Reading an antibody interface on ribosomal protein uL22

The binder covers a patch of uL22, a large ribosomal subunit protein from Candidatus Portiera aleyrodidarum, where several strands lie beside a helix. The strands display aromatic and aliphatic side chains among charged and polar ones, while the helix and the loop after it present arginine and asparagine. The binder is an antibody Fv, made of a heavy and a light variable domain. All structures and binding effects here are computed, and nothing has been measured.

Target sequence: MEVIAKLCGVRLSAQKARLVANQIRGKSVYKALEILKFSSKKAAYIIKKTLKSVISNAKNKGMKIEKLIIYRIWVNEGKSFKRILPRAKGRMDRILKRTCHINIIGK

Starting design: VH: QVQLVQSGSELKKPGASVRISCKASGYTFTSYAMNWVRQAPGQGLEWMGWILTYLGESTYAQAFTGRFVFSLDTSVNTAYLQINSLEAGDTAVYYCARSDQNRPSALDYWGQGTLVTVSS VL: QSALTQPPSASGSPGQSVTISCTGTSSDVGFYYDVSWYQQHPGSAPKLIIYEVTKRASGVPDRFSGSKSGNTASLTVSGLQAEDEADYYCSSMGNNLYIVFGGGTKLTVL

Predicted structure:
Amino acid sequence: MEVIAKLCGVRLSAQKARLVANQIRGKSVYKALEILKFSSKKAAYIIKKTLKSVISNAKNKGMKIEKLIIYRIWVNEGKSFKRILPRAKGRMDRILKRTCHINIIGK
Amino acid sequence: QVQLVQSGSELKKPGASVRISCKASGYTFTSYAMNWVRQAPGQGLEWMGWILTYLGESTYAQAFTGRFVFSLDTSVNTAYLQINSLEAGDTAVYYCARSDQNRPSALDYWGQGTLVTVSS
Amino acid sequence: QSALTQPPSASGSPGQSVTISCTGTSSDVGFYYDVSWYQQHPGSAPKLIIYEVTKRASGVPDRFSGSKSGNTASLTVSGLQAEDEADYYCSSMGNNLYIVFGGGTKLTVL
């Protein structure tokens, strides 16, 4: 039995998210939470939220959380947005805000 | 240099079984998922499923949840496809193809294909 | 699972550009930035040419480019050459987490 959680449109680059995803792929949800808890990376906080959704969905299906593993985790690139920051004397800066989609399958 | 080398073509009768091998080299076998793709004569590509080499766990597309079995031998970096109770409709070329764990839909290297012919 | 919709054929003369479409739904092509394209010459295995909608695989010439708008992805082959004559398949991952291929397009170089 599989459970799925997604977090879409997150303000985080896919490259940074994939580094954290690689650290937890294939691990038990308890081991993964431990790894994410002690990481100072923004991506770890965000992926932890998605993993908690997997755990909640598994509980709703009556699955044993003790045996739940991260079967698959991957990150899709999302849209990038140009943001315009006003500067003094009428000048404008353009910055690129990256997003991604985080996907986790628990089993 | 990444290579996926498949076993040779097979001629089988209905009701028999066949096992296709896909030997990987040139990369860390357990860092990529192995996909199986079917192509019937004159037809398009059909994704059969994958096996996650770091877990040995398979996901099958709906049409392939019965008679088709994926397996691994990590000691020789080889994936296997077994087809049981062969039917004439199983006549096809079968490909193995790997995908990056972060890019599951991008099949970046393919085996040469194995033709299985099922005839009475 | 329904295949993604591709035209069954396309053609162009050497040096021209040809665009092949791949139409899915809001749940696959329209949702994710995760469309791949494969080239298959007769008698050969498919070869990945584009992944993540726009990224060229290693060794693929820059005359191959990909794009997407809404539920439709496109492969453009510019500066068409004889060796581009092949079958082309798109693929995407849907919300059910299955990979789905398009029906394929035979590209003829006139």
């Amino acid at each position: 039995m599989e459970v799925i959680a997604k977090l879409c449109g997150v303000r985080l680059s896919a490259q940074k998210a994939r580094l954290v995803a690689n650290q937890i792929r294939g691990k038990s949800v308890y081991k993964a939470l431990e790894i994410l808890k002690f990481s100072s990376k923004k991506a770890a906080y965000i992926i932890k939220k998605t993993l908690k959704s997997v755990i909640s969905n598994a509980k709703n299906k009556g699955m044993k959380i003790e045996k739940l593993i991260i079967y698959r985790i991957w990150v899709n690139e999302g849209k990038s947005f140009k943001r315009i920051l006003p500067r003094a004397k009428g000048r404008m800066d353009r910055i690129l805000k990256r997003t991604c989609h985080i996907n986790i399958i628990g089993k | 240099q990444v290579q996926l080398v498949q076993s040779g073509s097979e001629l089988k009768k209905p009701g028999a079984s066949v096992r296709i091998s896909c030997k990987a080299s040139g990369y860390t076998f357990t860092s990529y998922a192995m996909n199986w793709v079917r192509q019937a004569p004159g037809q398009g590509l059909e994704w059969m499923g994958w096996i996650l080499t770091y877990l040995g766990e398979s996901t099958y597309a709906q049409a392939f949840t019965g008679r088709f079995v994926f397996s691994l031998d990590t000691s020789v970096n080889t994936a296997y496809l077994q087809i049981n109770s062969l039917e004439a409709g199983d006549t096809a070329v079968y490909y193995c193809a790997r995908s990056d764990q972060n890019r599951p839909s991008a099949l970046d290297y393919w085996g040469q294909g194995t033709l299985v012919t099922v005839s009475s | 699972q329904s295949a993604l919709t591709q035209p069954p054929s396309a053609s162009g003369s050497p040096g021209q550009s040809v665009t092949i479409s791949c139409t899915g739904t809001s749940s696959d092509v329209g949702f994710y930035y995760d469309v791949s394209w494969y080239q298959q010459h007769p008698g050969s295995a498919p070869k990945l040419i584009i992944y993540e909608v726009t990224k060229r695989a290693s060794g693929v010439p820059d005359r191959f480019s990909g794009s997407k708008s809404g539920n439709t992805a496109s492969l453009t082959v510019s500066g068409l050459q004889a060796e581009d004559e092949a079958d082309y398949y798109c693929s995407s991952m849907g919300n059910n987490l299955y990979i789905v291929f398009g029906g394929g397009t035979k590209l003829t170089v006139l």

H: and L: mark the binder's heavy and light chains, and residues without a prefix belong to the target. Numbering is sequential along each chain and follows no antibody scheme. Each mutant is made from, and compared with, the working design, meaning the best one so far.

1. Q: What does Y to D at position L:33, in CDR-L1, do? A: It is predicted to be neutral and is not kept. L:Y33 only grazes E77, and the aspartate has no lasting contact, so there is probably little to lose here.

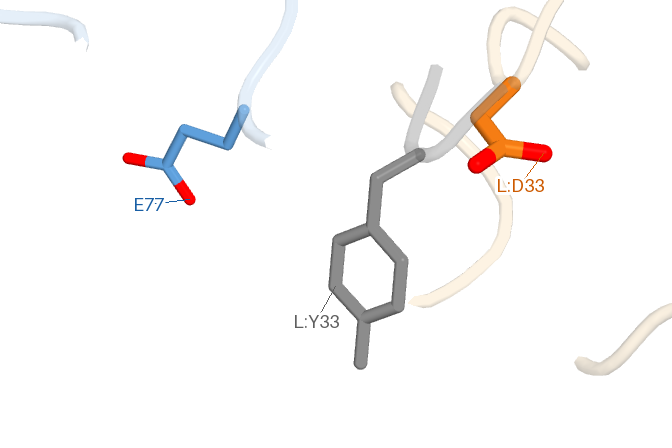
Y to D at position L:33 near E77, with the old side chain gray, the new one orange and the target's residues blue. Throughout, dashed lines are the polar contacts of just the one model drawn; some don't hold up in repeat predictions, and the text doesn't count them.

2. Q: What about its neighbor, with Y to T at position L:32? A: Predicted binding is about the same, so the tyrosine stays. Its hydrogen bond to N103 gives way to a glancing contact between threonine and K6. L:D34 gains a hydrogen bond to W74, which may offset the loss.

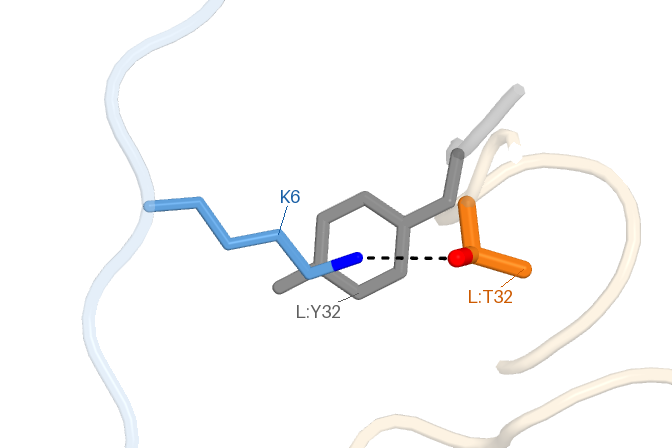
Y to T at position L:32 near K6, with the old binder laid onto the new pose.

3. Q: How does L to Y at position L:97, in CDR-L3, fare? A: This mutant is predicted to bind more tightly and becomes the working design. Leucine rests against I4, W74 and I105. Tyrosine keeps I4 and W74, gives up I105, and hydrogen bonds to R72 through its own backbone. Elsewhere, H:R103 settles against R18, and L:Y33 against E77 and G78. The broad ring may suit the hydrophobic patch while seating the loops better.

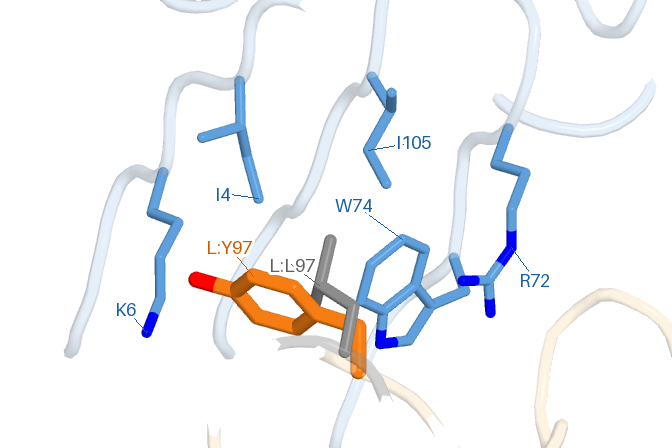
L to Y at position L:97, with I4, K6, R72, W74 and I105.

4. Q: What follows from Q to T at position H:101, in CDR-H3? A: The result is a large predicted loss, and glutamine is retained. H:Q101 lies against R25, which a shorter, branched threonine may be unable to reach. The mutant cannot be placed reliably on the target, so this explanation is tentative.

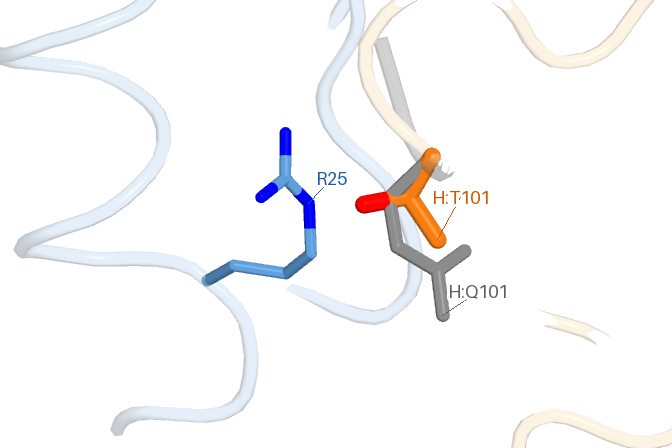
Q to T at position H:101 near R25, with the mutant laid onto the earlier design's pose.

5. Q: What does reversing a charge, R to E at position H:103, do? A: It is predicted to weaken binding and is set aside. H:R103 lies against R18 despite their like charges, and glutamate turns that pairing into a salt bridge. In the light chain, L:Y33 gains contact with H101, but L:F31 leaves C8, and L:Y32 loses its hydrogen bond to K6 and its contact with N76. Those losses may outweigh an attractive local pairing.

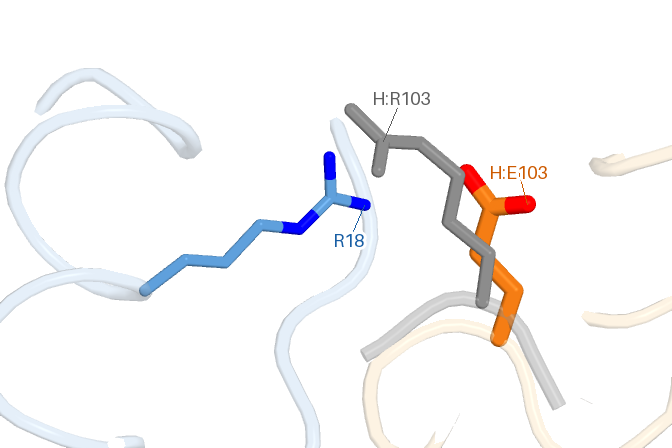
R to E at position H:103, beside R18.

6. Q: How does F to D at position L:31 turn out? A: It is predicted to be neutral, leaving the working design unchanged. Phenylalanine leans on C8, whereas aspartate only brushes K79 and H101. L:Y32 trades K6 and N76 for H101, and H:R103 stops packing against R18. CDR-L1 seems able to rearrange at little cost, and the C8 contact looks dispensable.

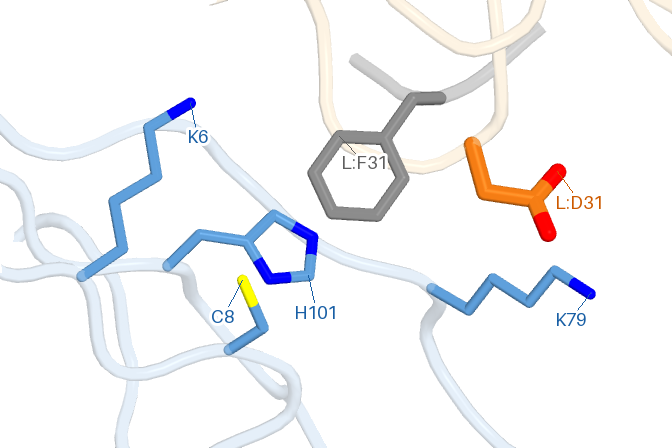
F to D at position L:31, with K6, C8, K79 and H101.

7. Q: In CDR-L2, what is the effect of E to Y at position L:52? A: The mutant is far less likely to bind, by the model, and is dropped. L:E52 forms a salt bridge with R18, although it also sits near the negative E77. Tyrosine merely skims R18, V75 and N76, and packing is lost between H:R103 and R18, L:Y32 and N76, and L:Y33 and E77. A bulky neutral ring appears to be a poor substitute for the charge.

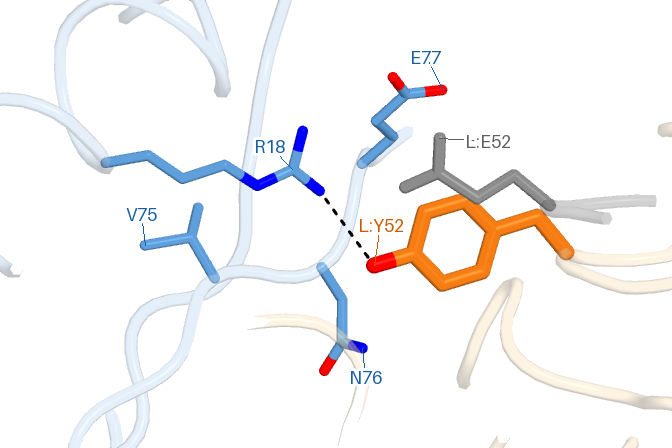
E to Y at position L:52, with R18, V75, N76 and E77.

8. Q: What happens with Y to W at position H:54, in CDR-H2? A: The mutation is predicted to be deleterious, so tyrosine remains. H:Y54 lies against R25 and G26 and hydrogen bonds to the backbone of Y71. Tryptophan keeps only the R25 contact, though H:Q101 gains a hydrogen bond to that arginine. The site probably favors tyrosine's size and well-placed hydroxyl over a larger ring.

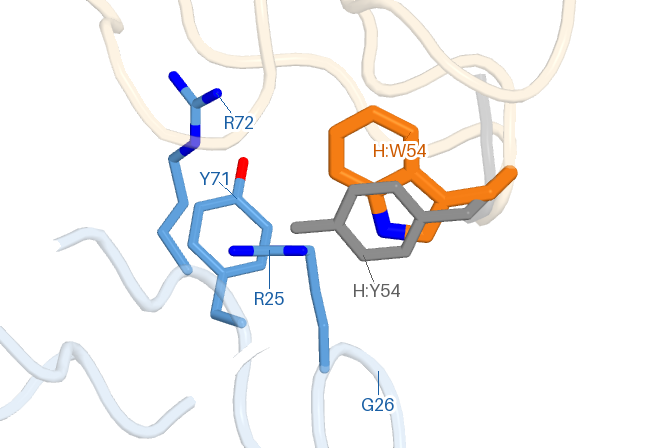
Y to W at position H:54, with R25, G26, Y71 and R72.

9. Q: Back in CDR-H3, what does N to V at position H:102 bring? A: It is predicted to weaken binding greatly and is discarded. H:N102 rests on R18 and hydrogen bonds to N22 and R25. Valine's side chain cannot make such bonds, a plausible cause, although the mutant has no trustworthy bound structure to inspect.

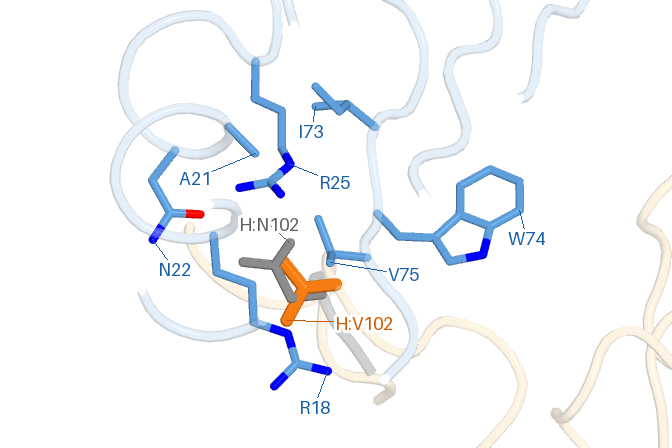
N to V at position H:102, with target residues including R18, N22 and R25.

10. Q: And N to D at position H:102? A: This mutant is predicted to bind more weakly, so asparagine stays. Aspartate still rests on R18 and forms a salt bridge with R25, but the hydrogen bond to N22 disappears. H:R103 also loses its packing against R18, while L:Y97 picks up I105. Taken with valine, this suggests that the site prefers an amide, which can both donate and accept hydrogen bonds.

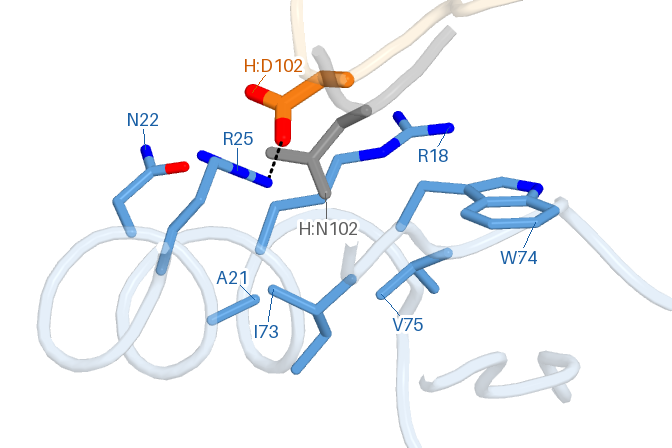
N to D at position H:102, with target residues including R18, N22 and R25.

11. Q: What comes of E to M at position L:52? A: It brings a predicted loss and is not carried forward. Methionine lies against E77 with no charge repulsion, but the salt bridge to R18 is gone. A new backbone hydrogen bond from H:S58 to Y71 and contact between L:Y97 and N103 apparently do not make up for it.

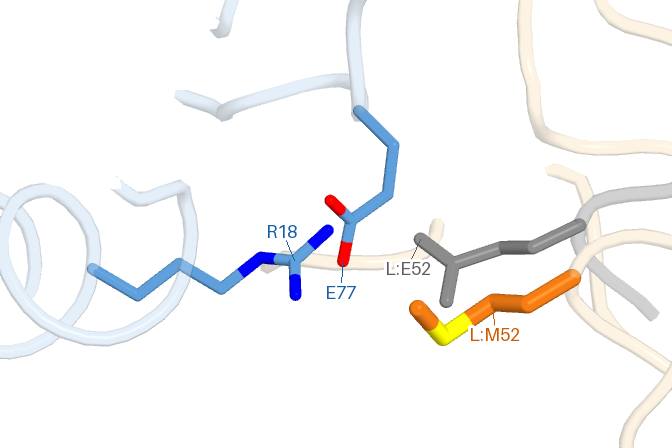
E to M at position L:52, with R18 and E77.

12. Q: How does the design respond to Y to G at position L:32? A: It is less likely to bind, by the model, and the mutation is dropped. In the working design, L:Y32 hydrogen bonds to K6 and rests against N76, whereas glycine hardly reaches H101. L:F31 leaves C8 and L:Y33 leaves K79, while L:Y97 gains I105. Since threonine is tolerated here in the starting design, the cost may come from a loop made too flexible by glycine.

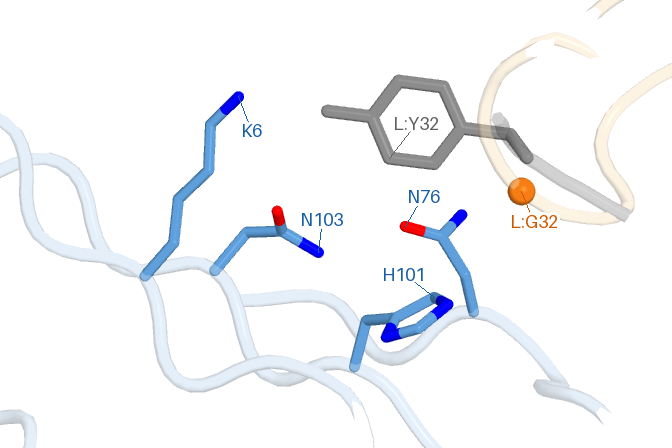
Y to G at position L:32, with K6, N76, H101 and N103.

13. Q: Where does E to L at position L:52 lead? A: It is predicted to be strongly deleterious, and glutamate is retained. Leucine sits against E77 and offers R18 no salt bridge. Contacts of L:F31 with C8, L:Y32 with K6 and L:Y33 with G78 vanish too. The missing salt bridge is the likely cost shared by tyrosine, methionine and leucine, and flexible methionine may suffer least because it spares the CDR-L1 contacts.

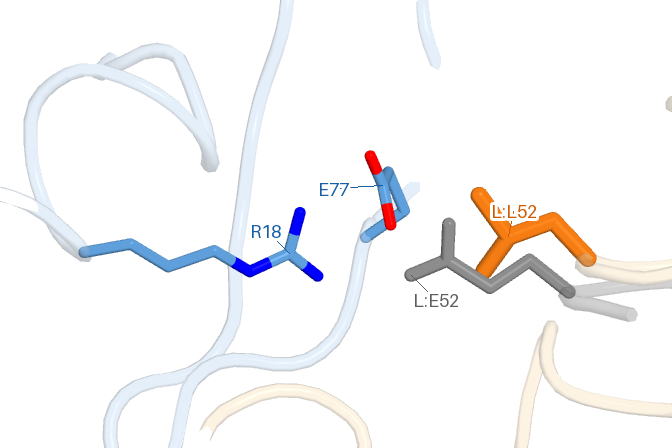
E to L at position L:52, with R18 and E77.

14. Q: What does G to D at position L:30, in CDR-L1, do? A: It is predicted to strengthen binding and joins L:Y97 in the working design. Glycine has no stable contact, while aspartate forms a salt bridge with K6. The loop's other contacts shift: L:Y33 gains N76 and H101, L:F31 leaves C8, and L:Y32 releases K6 and N76. Pairing the lysine with an opposite charge seems to be worth more than the contacts given up.

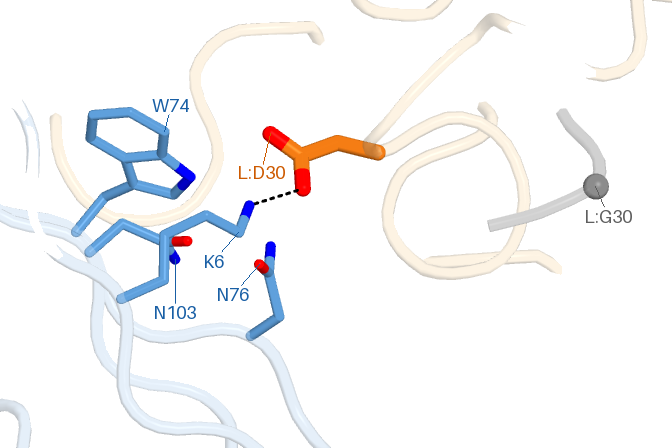
G to D at position L:30, with K6, W74, N76 and N103, and the old binder laid onto the new pose.

15. Q: What is the result of Y to M at position L:97? A: The mutant is predicted to bind much more weakly, so tyrosine is kept. Methionine retains I4 and W74 and adds K6 and I105, but the backbone hydrogen bond to R72 is lost. H:N102 also loses a hydrogen bond to the backbone of V75, while H:W50 gains one to Y71. Leucine likewise lacks the R72 bond, suggesting that the ring helps position the loop in a way that extra packing cannot replace.

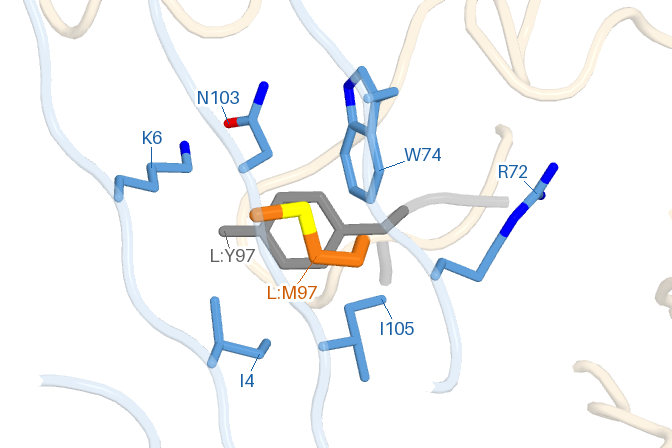
Y to M at position L:97, with I4, K6, R72, W74, N103 and I105.

16. Q: In CDR-H2, how does L to E at position H:52 fare? A: It gives a predicted loss and is not adopted. Leucine rests against Y71. Glutamate keeps that contact and adds packing and a salt bridge with R72, yet the hydrogen bonds from L:Y97 to R72 and from H:N102 to V75 are lost. The new charge may draw R72 away from its existing partner, and may be costly to bury.

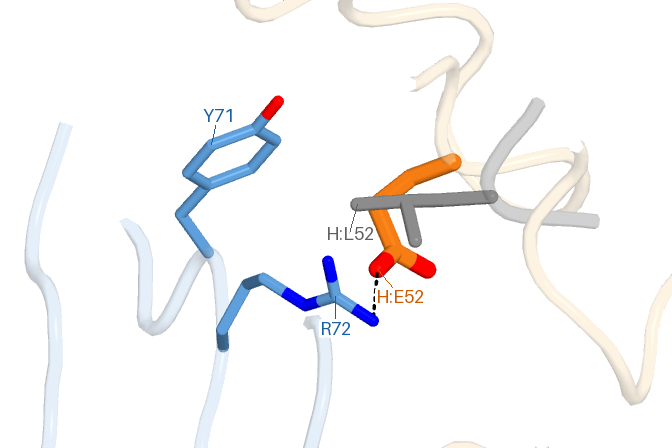
L to E at position H:52, with Y71 and R72.

The best design overall carries L to Y at position L:97 and G to D at position L:30, with the heavy chain unchanged. It is predicted to bind far better than the starting design, and its interface is modelled with confidence.

Final design: VH: QVQLVQSGSELKKPGASVRISCKASGYTFTSYAMNWVRQAPGQGLEWMGWILTYLGESTYAQAFTGRFVFSLDTSVNTAYLQINSLEAGDTAVYYCARSDQNRPSALDYWGQGTLVTVSS VL: QSALTQPPSASGSPGQSVTISCTGTSSDVDFYYDVSWYQQHPGSAPKLIIYEVTKRASGVPDRFSGSKSGNTASLTVSGLQAEDEADYYCSSMGNNYYIVFGGGTKLTVL

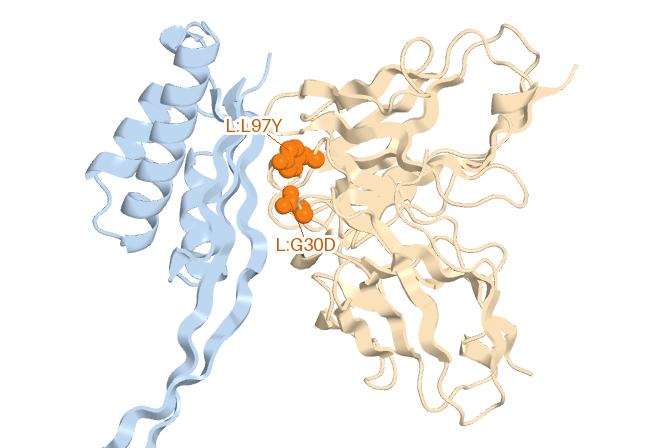
The whole final complex, with the target pale blue, the binder pale orange and the side chains that differ from the start as orange spheres.

Along the target's strands, the predictions favor tyrosine at L:97, covering I4 and W74 while its backbone bonds to R72, and an acidic side chain at L:30 to meet K6. Around Y71, they favor hydrophobic leucine at H:52 and the ring and hydroxyl of tyrosine at H:54. On the helix side, they favor glutamine at H:101 against R25, the asparagine amide at H:102 for N22 and R25, and glutamate at L:52 for R18.

Positions L:31 to L:33 appear more tolerant, though glycine at L:32 is disfavored. The predictions also argue against uncharged replacements at L:52, short branched side chains at H:101 and H:102, tryptophan at H:54 and methionine at L:97. Nor does every target arginine want a new acidic partner: acids at H:52, H:102 and H:103 each form a salt bridge, yet each loses other contacts and is predicted to weaken binding.